The starting design is an 80-residue minibinder against the RsbT co-antagonist protein RsbRD N-terminal domain-containing protein from Desulfovibrionaceae.

Target sequence, possibly a single domain: MTIYDLLKANRETLVGQWIAQIQETYPIDTVGFLRSRKDQFHNPVGDKTEKAVAALFDMLAEDGIDPEKAAQPLDDIIRIRAIQSFTPEQAVAVIYFLKTIVRNALGAQIAEHRLYPQLLALESQIDTMVLISFGIYAKCREKLHIMRAEEYKRRYAQLIRRAERILDTPAGEPDI

Starting binder: GIRIEIEKKSLTVEKESTGELFEYTVYIRREYEGDEEEADVYLDIFYGKSPVIPGYEYPAKGAEDDDILRQARELIKMIL

In silico complex, binder last:
Amino acid sequence: MTIYDLLKANRETLVGQWIAQIQETYPIDTVGFLRSRKDQFHNPVGDKTEKAVAALFDMLAEDGIDPEKAAQPLDDIIRIRAIQSFTPEQAVAVIYFLKTIVRNALGAQIAEHRLYPQLLALESQIDTMVLISFGIYAKCREKLHIMRAEEYKRRYAQLIRRAERILDTPAGEPDI
Amino acid sequence: GIRIEIEKKSLTVEKESTGELFEYTVYIRREYEGDEEEADVYLDIFYGKSPVIPGYEYPAKGAEDDDILRQARELIKMIL
Repeated sequence: MTIYDLLKANRETLVGQWIAQIQETYPIDTVGFLRSRKDQFHNPVGDKTEKAVAALFDMLAEDGIDPEKAAQPLDDIIRIRAIQSFTPEQAVAVIYFLKTIVRNALGAQIAEHRLYPQLLALESQIDTMVLISFGIYAKCREKLHIMRAEEYKRRYAQLIRRAERILDTPAGEPDI
Repeated sequence: GIRIEIEKKSLTVEKESTGELFEYTVYIRREYEGDEEEADVYLDIFYGKSPVIPGYEYPAKGAEDDDILRQARELIKMIL
């Protein structure tokens, strides 16, 4: 019995709990009278996040994390959260949720089968995913800030052109 | 005082990898401070009742709808 056997046997429960805990990080919409955070994931972006979480879990359950292969599903999760204006710690913390989920759901079986060395190895892989996620967050925020700066420049250029048209119009004539 | 104006817009975005079309609702919230002519602009982007990008602060005052929607499309494409 390995911890990876336990992860595979409990896939649906653990992935479901991980997705649910991520959903809990979103604000509740009180205006709509609905107080369910699950509504935050009923969209194409939420579907992408759920698929990425499942993919990461399957990587952990098989042969562990290959950083090159993990980067895409991590990007799918962290890019979304970076654009949604979560702080770095809020955006990346969702990767850490899996540590507590595994300990709570599988703690008795880990103790019974004496799997603590394997649990420590699994948690080191989760720590690696967090480091990759921080890098992704930083790159996404940089790209967003560049896009915002270009938008500000565009608006400023429009105001200059408008002012030039007004200044070129003789006094008392309509602006054409 | 702060005067607030909210405008609702529809925006269809293609997911380039699949060609699928998704319709989003963009709420444009304009906040005018005192007697200022140019508002601070905030976006809330929804898919149905689901908030996709809530509370995004547009980087310039007094922006017009076309420029705001162009940036909204870029934001959606970054995460779609």

The binder's fourth strand runs past target Asn43, Val45 and Gln84, and the following loop lies along the target helix bearing Arg148, Glu151 and Arg155. The binder's helix covers target Met147 and reaches a hydrophobic patch of Val45, Ile80 and Ile83. All structures here, and all verdicts on binding, are computed rather than measured.

## Candidate 1

In p.Ala60Gly + p.Gly62Pro + p.Gln71Glu + p.Ile79Glu, the first two sites touch target Arg155, the glutamine meets target Met147 and Glu151, and the isoleucine sits on the hydrophobic patch. The set is predicted to be strongly detrimental to binding relative to the parent, the best design so far. No reliable pose emerges. Burying a carboxylate at binder position 79 is one plausible cause.

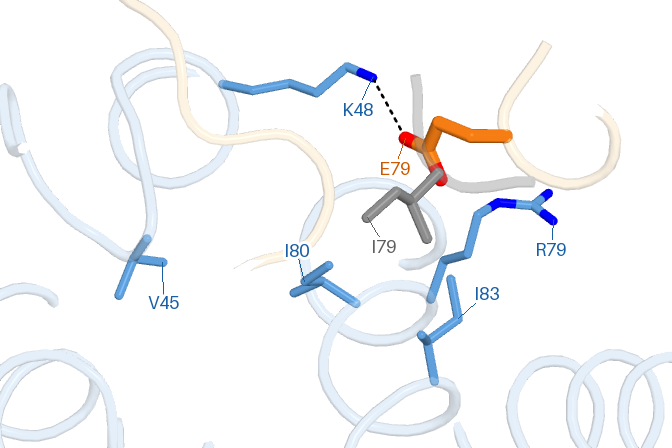
The p.Ile79Glu site, old side chain gray and new orange, with target Val45, Ile80 and Ile83 in blue. Only one of the repeated predictions is pictured each time, with dashes for its possible hydrogen bonds; the description keeps to bonds found in a majority of the models.

## Candidate 2

The substitution p.Glu38Gln neutralizes a loop residue salt-bridged to target Arg155. Predicted affinity is maintained, and the parent stays. The glutamine only grazes target Arg155 and Leu159, suggesting that the bridge contributes little.

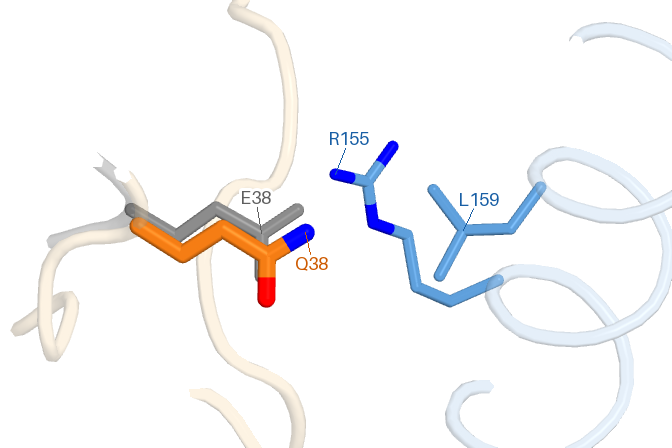
The p.Glu38Gln site with target Arg155 and Leu159.

## Candidate 3

Here p.Lys77Glu reverses a helix charge that has no lasting target contact. It makes for a better predicted binder and is carried forward. The glutamate finds no partner either, although binder Ile79 gains contact with target Arg79 and binder Ser50 loses a hydrogen bond to target Gln40. The contacts offer no clear explanation.

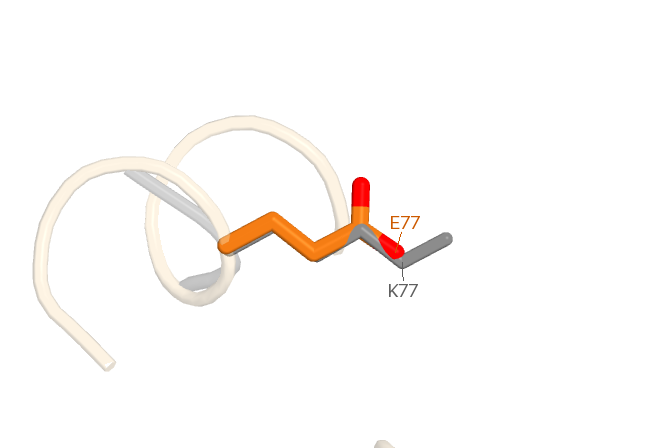
The p.Lys77Glu site, with no target residue near enough to draw.

## Candidate 4

Next comes p.Phe46Met + p.Pro51Gly + p.Val52Leu + p.Ala63Asp. On the target, the phenylalanine meets Phe33, the proline Leu34 and Gln40, and the valine Asn43, Val45 and Gln84, while the alanine brushes Arg155. The outcome is a large predicted loss of binding, so the parent stands. Binder Asp63 forms salt bridges with target Arg154 and Arg155, but packing at binder positions 46 and 51 fades. A looser strand may outweigh the new charge pairs.

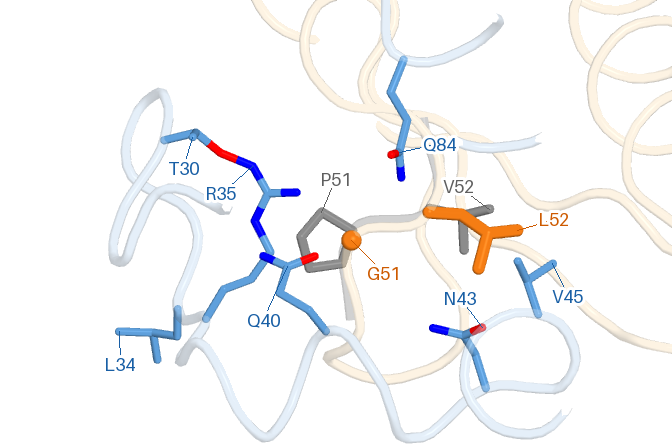
The p.Pro51Gly + p.Val52Leu sites with target Leu34, Gln40, Val45 and Gln84.

## Candidate 5

With p.Ser50Arg, the fourth strand changes at a serine that hydrogen-bonds to target Asn43 and the Asp39 backbone. The modelled interaction loses strength against the parent, which is kept. Arginine still reaches target Asp39 and lies against Gln40 but gives up Asn43, probably being too long to link both partners.

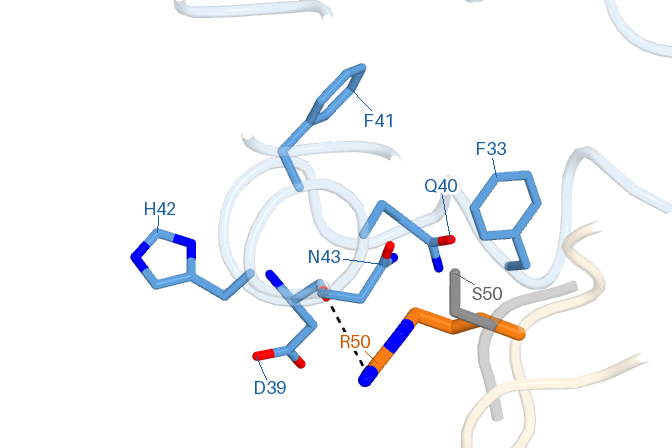
The p.Ser50Arg site with target Asp39, Gln40 and Asn43.

## Candidate 6

The set p.Phe46Ile + p.Lys61Asp + p.Ala63Tyr + p.Gln71Arg alters the contact with target Phe33, two loop residues beside target Arg155, and the glutamine on target Met147 and Glu151. It confers greatly diminished predicted binding and is dropped. Binder Tyr63 and Arg71 both engage target Glu151, yet hydrogen bonds from binder positions 56 and 61 to target Arg148 and Arg155 disappear. The added bulk may displace the loop.

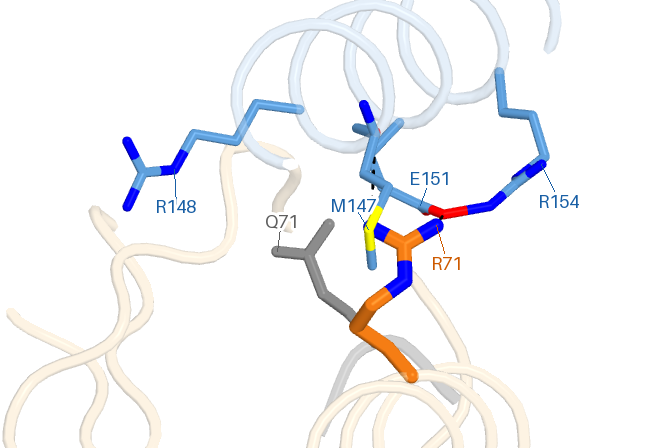
The p.Gln71Arg site with target Met147, Glu151 and Arg154.

## Candidate 7

In p.Tyr24Ile + p.Glu38Tyr + p.Lys61Tyr + p.Gly62Tyr, the first site skims target Pro44, and the others hold target Arg155 by a salt bridge and backbone hydrogen bonds. This is expected to be highly detrimental to binding, and the parent remains. Those bonds vanish, as does that from binder Tyr56 to target Arg148. Perhaps the loops cannot accommodate so many rings.

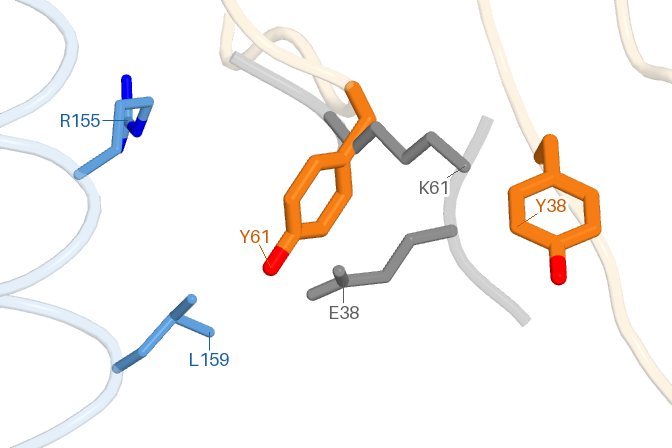
The p.Glu38Tyr + p.Lys61Tyr sites with target Arg155 and Leu159.

## Candidate 8

The residues replaced in p.Phe22Glu + p.Phe46Ile + p.Ser50Lys + p.Glu57Asp contact, in order, target Pro44, Phe33, Asp39 with Asn43, and Arg148. Computed affinity worsens, leaving the parent in place. Binder Asp57 keeps its backbone bond, but Lys50 shifts toward target His42 and both aromatic contacts go. Either change could be responsible.

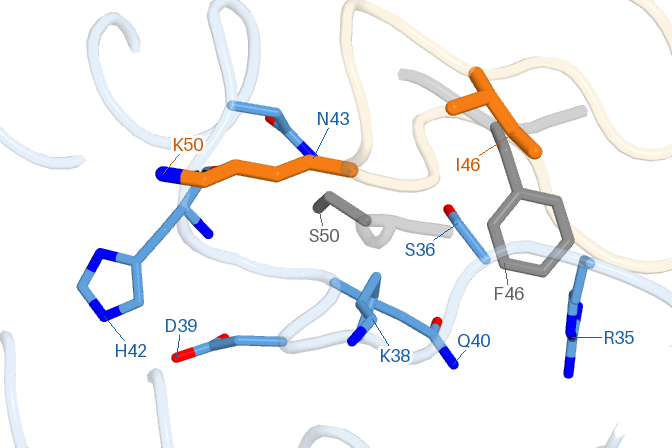
The p.Phe46Ile + p.Ser50Lys sites with target Asp39, His42 and Asn43.

## Candidate 9

The substitution p.Lys49Asp flips a loop charge at the fringe of target Phe33. It makes for an essentially unchanged binder in the prediction and is not adopted. Aspartate is equally peripheral, which probably explains the indifference.

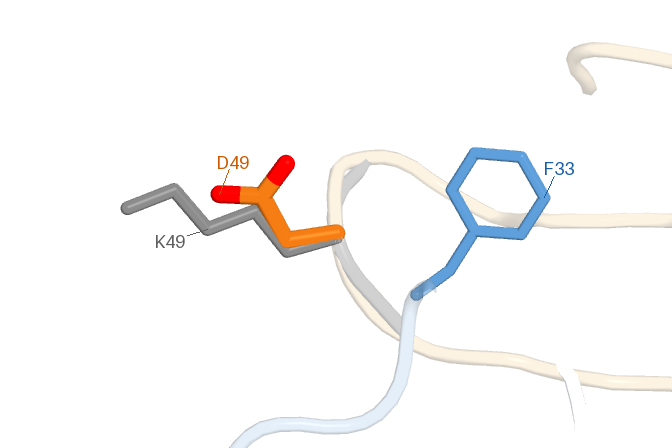
The p.Lys49Asp site with target Phe33.

## Candidate 10

The pair p.Lys9Phe + p.Tyr24Phe changes a first-strand lysine without a target partner and a second-strand tyrosine grazing target Pro44. The outcome is a predicted gain in binding, and this becomes the parent. Neither phenylalanine adds a contact. Elsewhere, binder Tyr56 and Leu80 settle against target Leu144 and Pro44, while contacts with target Met147 and Lys48 are lost. The benefit may be indirect and cannot be assigned to either substitution.

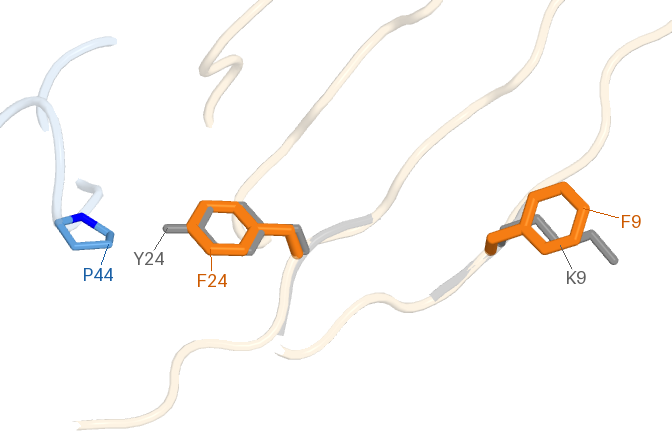
The p.Lys9Phe + p.Tyr24Phe sites with target Pro44.

## Candidate 11

In p.Ser50Asp + p.Lys61Glu + p.Arg70Gln + p.Gln71Ala, the serine links target Asp39 and Asn43, the lysine brushes target Arg155, and both helix residues engage target Glu151. The modelled interaction is weaker than the parent's, so the set is discarded. Binder Asp50 holds only target Asn43, and the helix loses its salt bridge and packing at target Glu151. Both losses plausibly matter.

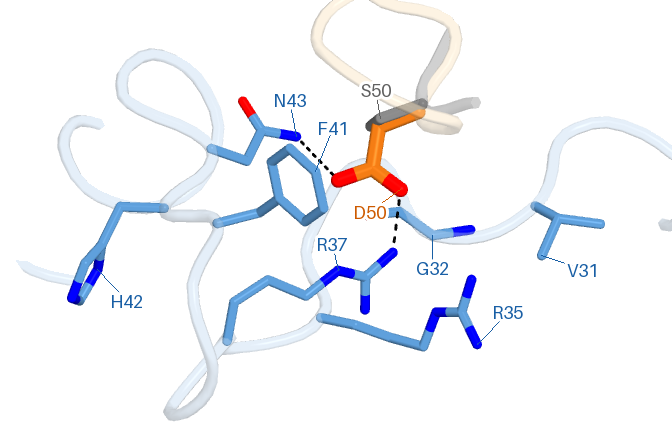
The p.Ser50Asp site with target His42 and Asn43.

## Candidate 12

Here p.Tyr58Ser replaces a loop ring that rests on, and hydrogen-bonds to, target Glu151. It confers no real change in predicted binding, and the parent is retained. Serine merely skirts target Arg148. Either the ring is dispensable or new packing by binder Tyr56 and Leu75 compensates.

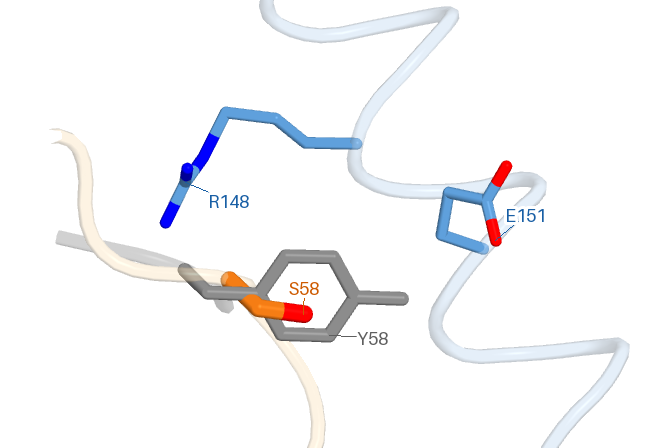
The p.Tyr58Ser site with target Arg148 and Glu151.

## Candidate 13

The set p.Ile4Thr + p.Asp40Pro + p.Met78Trp + p.Ile79Val covers two noncontacting sites, a methionine on target Ile83, Lys143 and Met147, and the isoleucine on the hydrophobic patch. It is predicted to benefit binding, and all four substitutions go forward. Binder Trp78 keeps the methionine's partners and adds target Arg79, Cys140 and Leu144, while Val79 stays on the patch but releases target Ile83. The broad indole plausibly fills space between target helices, though no candidate isolates it.

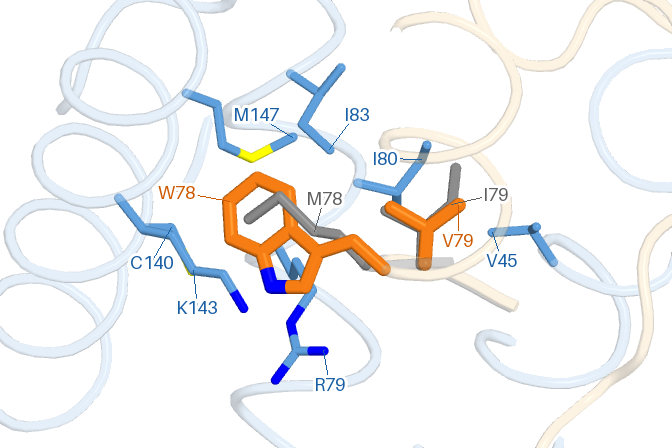
The p.Met78Trp + p.Ile79Val sites with target Val45, Arg79, Ile83, Cys140 and Met147.

## Candidate 14

In p.Phe24Leu + p.Ser50Thr + p.Ala63Tyr + p.Leu80Val, the first and last sites adjoin target Pro44, the serine meets target Asp39, His42 and Asn43, and the alanine borders target Arg155. This makes for a much worse predicted binder and is set aside. Binder Thr50 loses both of serine's hydrogen bonds, although Tyr63 and Val80 form new ones. Threonine's branch may fit poorly, or the tyrosine may shift the loop.

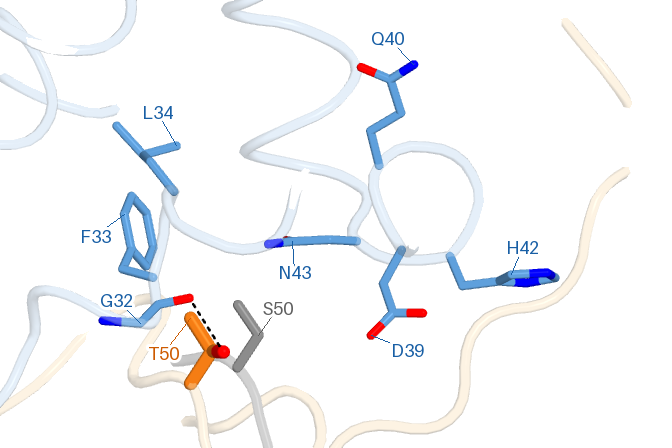
The p.Ser50Thr site with target Asp39, His42 and Asn43.

## Candidate 15

Next is p.Lys49Leu + p.Asp67Asn + p.Glu74Leu + p.Leu75Asp. On the target, the lysine grazes Phe33 and Leu34, the aspartate bonds to Gln158, the glutamate touches Met147, and the leucine covers Ile83 and Met147. The outcome is a severe predicted loss of binding, and the parent holds. The variant cannot be placed with confidence, but a charge at binder position 75 would probably be costly against that nonpolar surface.

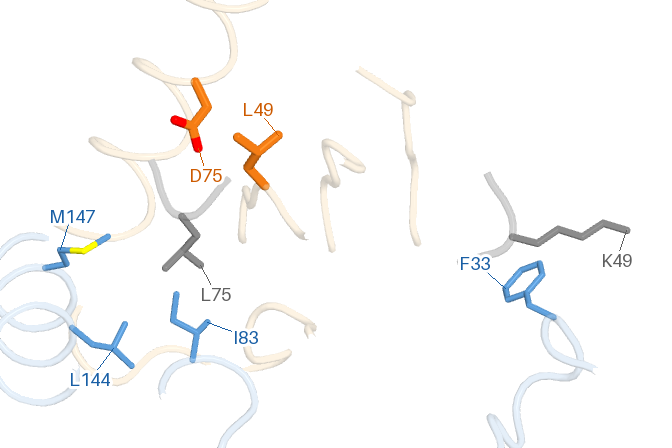
The p.Lys49Leu + p.Leu75Asp sites, overlaid on the parent's pose, with target Phe33, Ile83 and Met147.

## Candidate 16

Alone, p.Leu80Val shortens the terminal residue lying on target Pro44. The modelled interaction keeps about the strength of the parent, which stays. Valine trades that packing for a backbone hydrogen bond to target Lys48, so it is unlikely by itself to explain candidate 14.

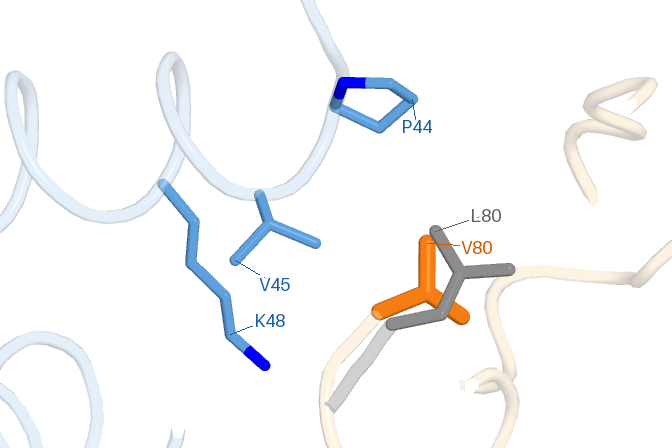
The p.Leu80Val site with target Pro44, Val45 and Lys48.

## Candidate 17

The pair p.Val52Asp + p.Pro59Tyr replaces a valine against target Asn43 and Val45 and a proline against target Arg148, Glu151 and Tyr152. It confers sharply diminished predicted binding and is not kept. Binder Asp52 hydrogen-bonds to target Asn43 but puts charge beside Val45, while binder Tyr59 loses target Tyr152. Either could account for the drop.

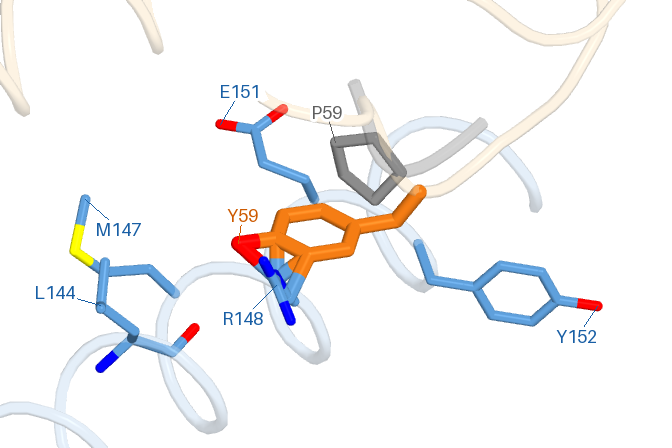
The p.Pro59Tyr site with target Arg148, Glu151 and Tyr152.

## What the target wants

The best design is candidate 13, predicted to bind far better than the start. It carries p.Ile4Thr + p.Lys9Phe + p.Tyr24Phe + p.Asp40Pro + p.Lys77Glu + p.Met78Trp + p.Ile79Val.

Final binder: GIRTEIEKFSLTVEKESTGELFEFTVYIRREYEGDEEEAPVYLDIFYGKSPVIPGYEYPAKGAEDDDILRQARELIEWVL

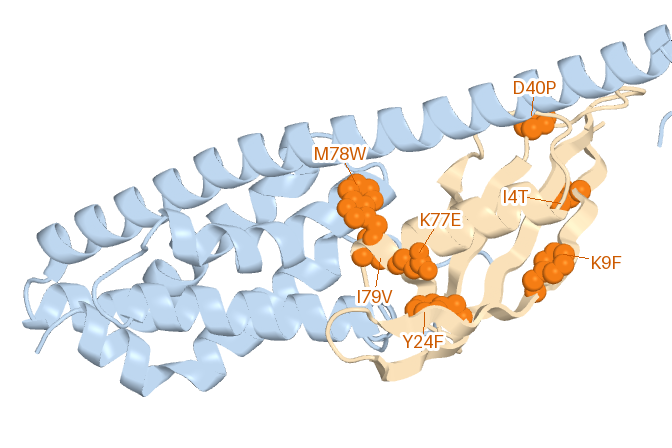
The final complex, target pale blue and binder pale orange, with substituted side chains as orange spheres.

The predictions favor a nonpolar face on the binder's helix: Leu75 over target Ile83 and Met147, a large aromatic at 78 reaching target Cys140 and Leu144, and a branched aliphatic at 79 on target Val45 and Ile80. On the strands, they favor a small hydrogen-bonding Ser50 linking target Asp39 and Asn43, compact nonpolar Pro51 and Val52, and phenylalanines at 22 and 46 against target Pro44 and Phe33. Along the target's charged helix, they prefer binder Pro59, small loop residues at 60, 62 and 63, and Arg70 paired with target Glu151.

Binder positions 38, 49, 58 and 80 tolerate the single substitutions tried. The predictions disfavor acids at binder positions 52, 75 and 79, anything larger than serine at 50, and added rings in the loop from 59 to 63. Most of these preferences are inferred from combined substitutions, so individual contributions remain uncertain.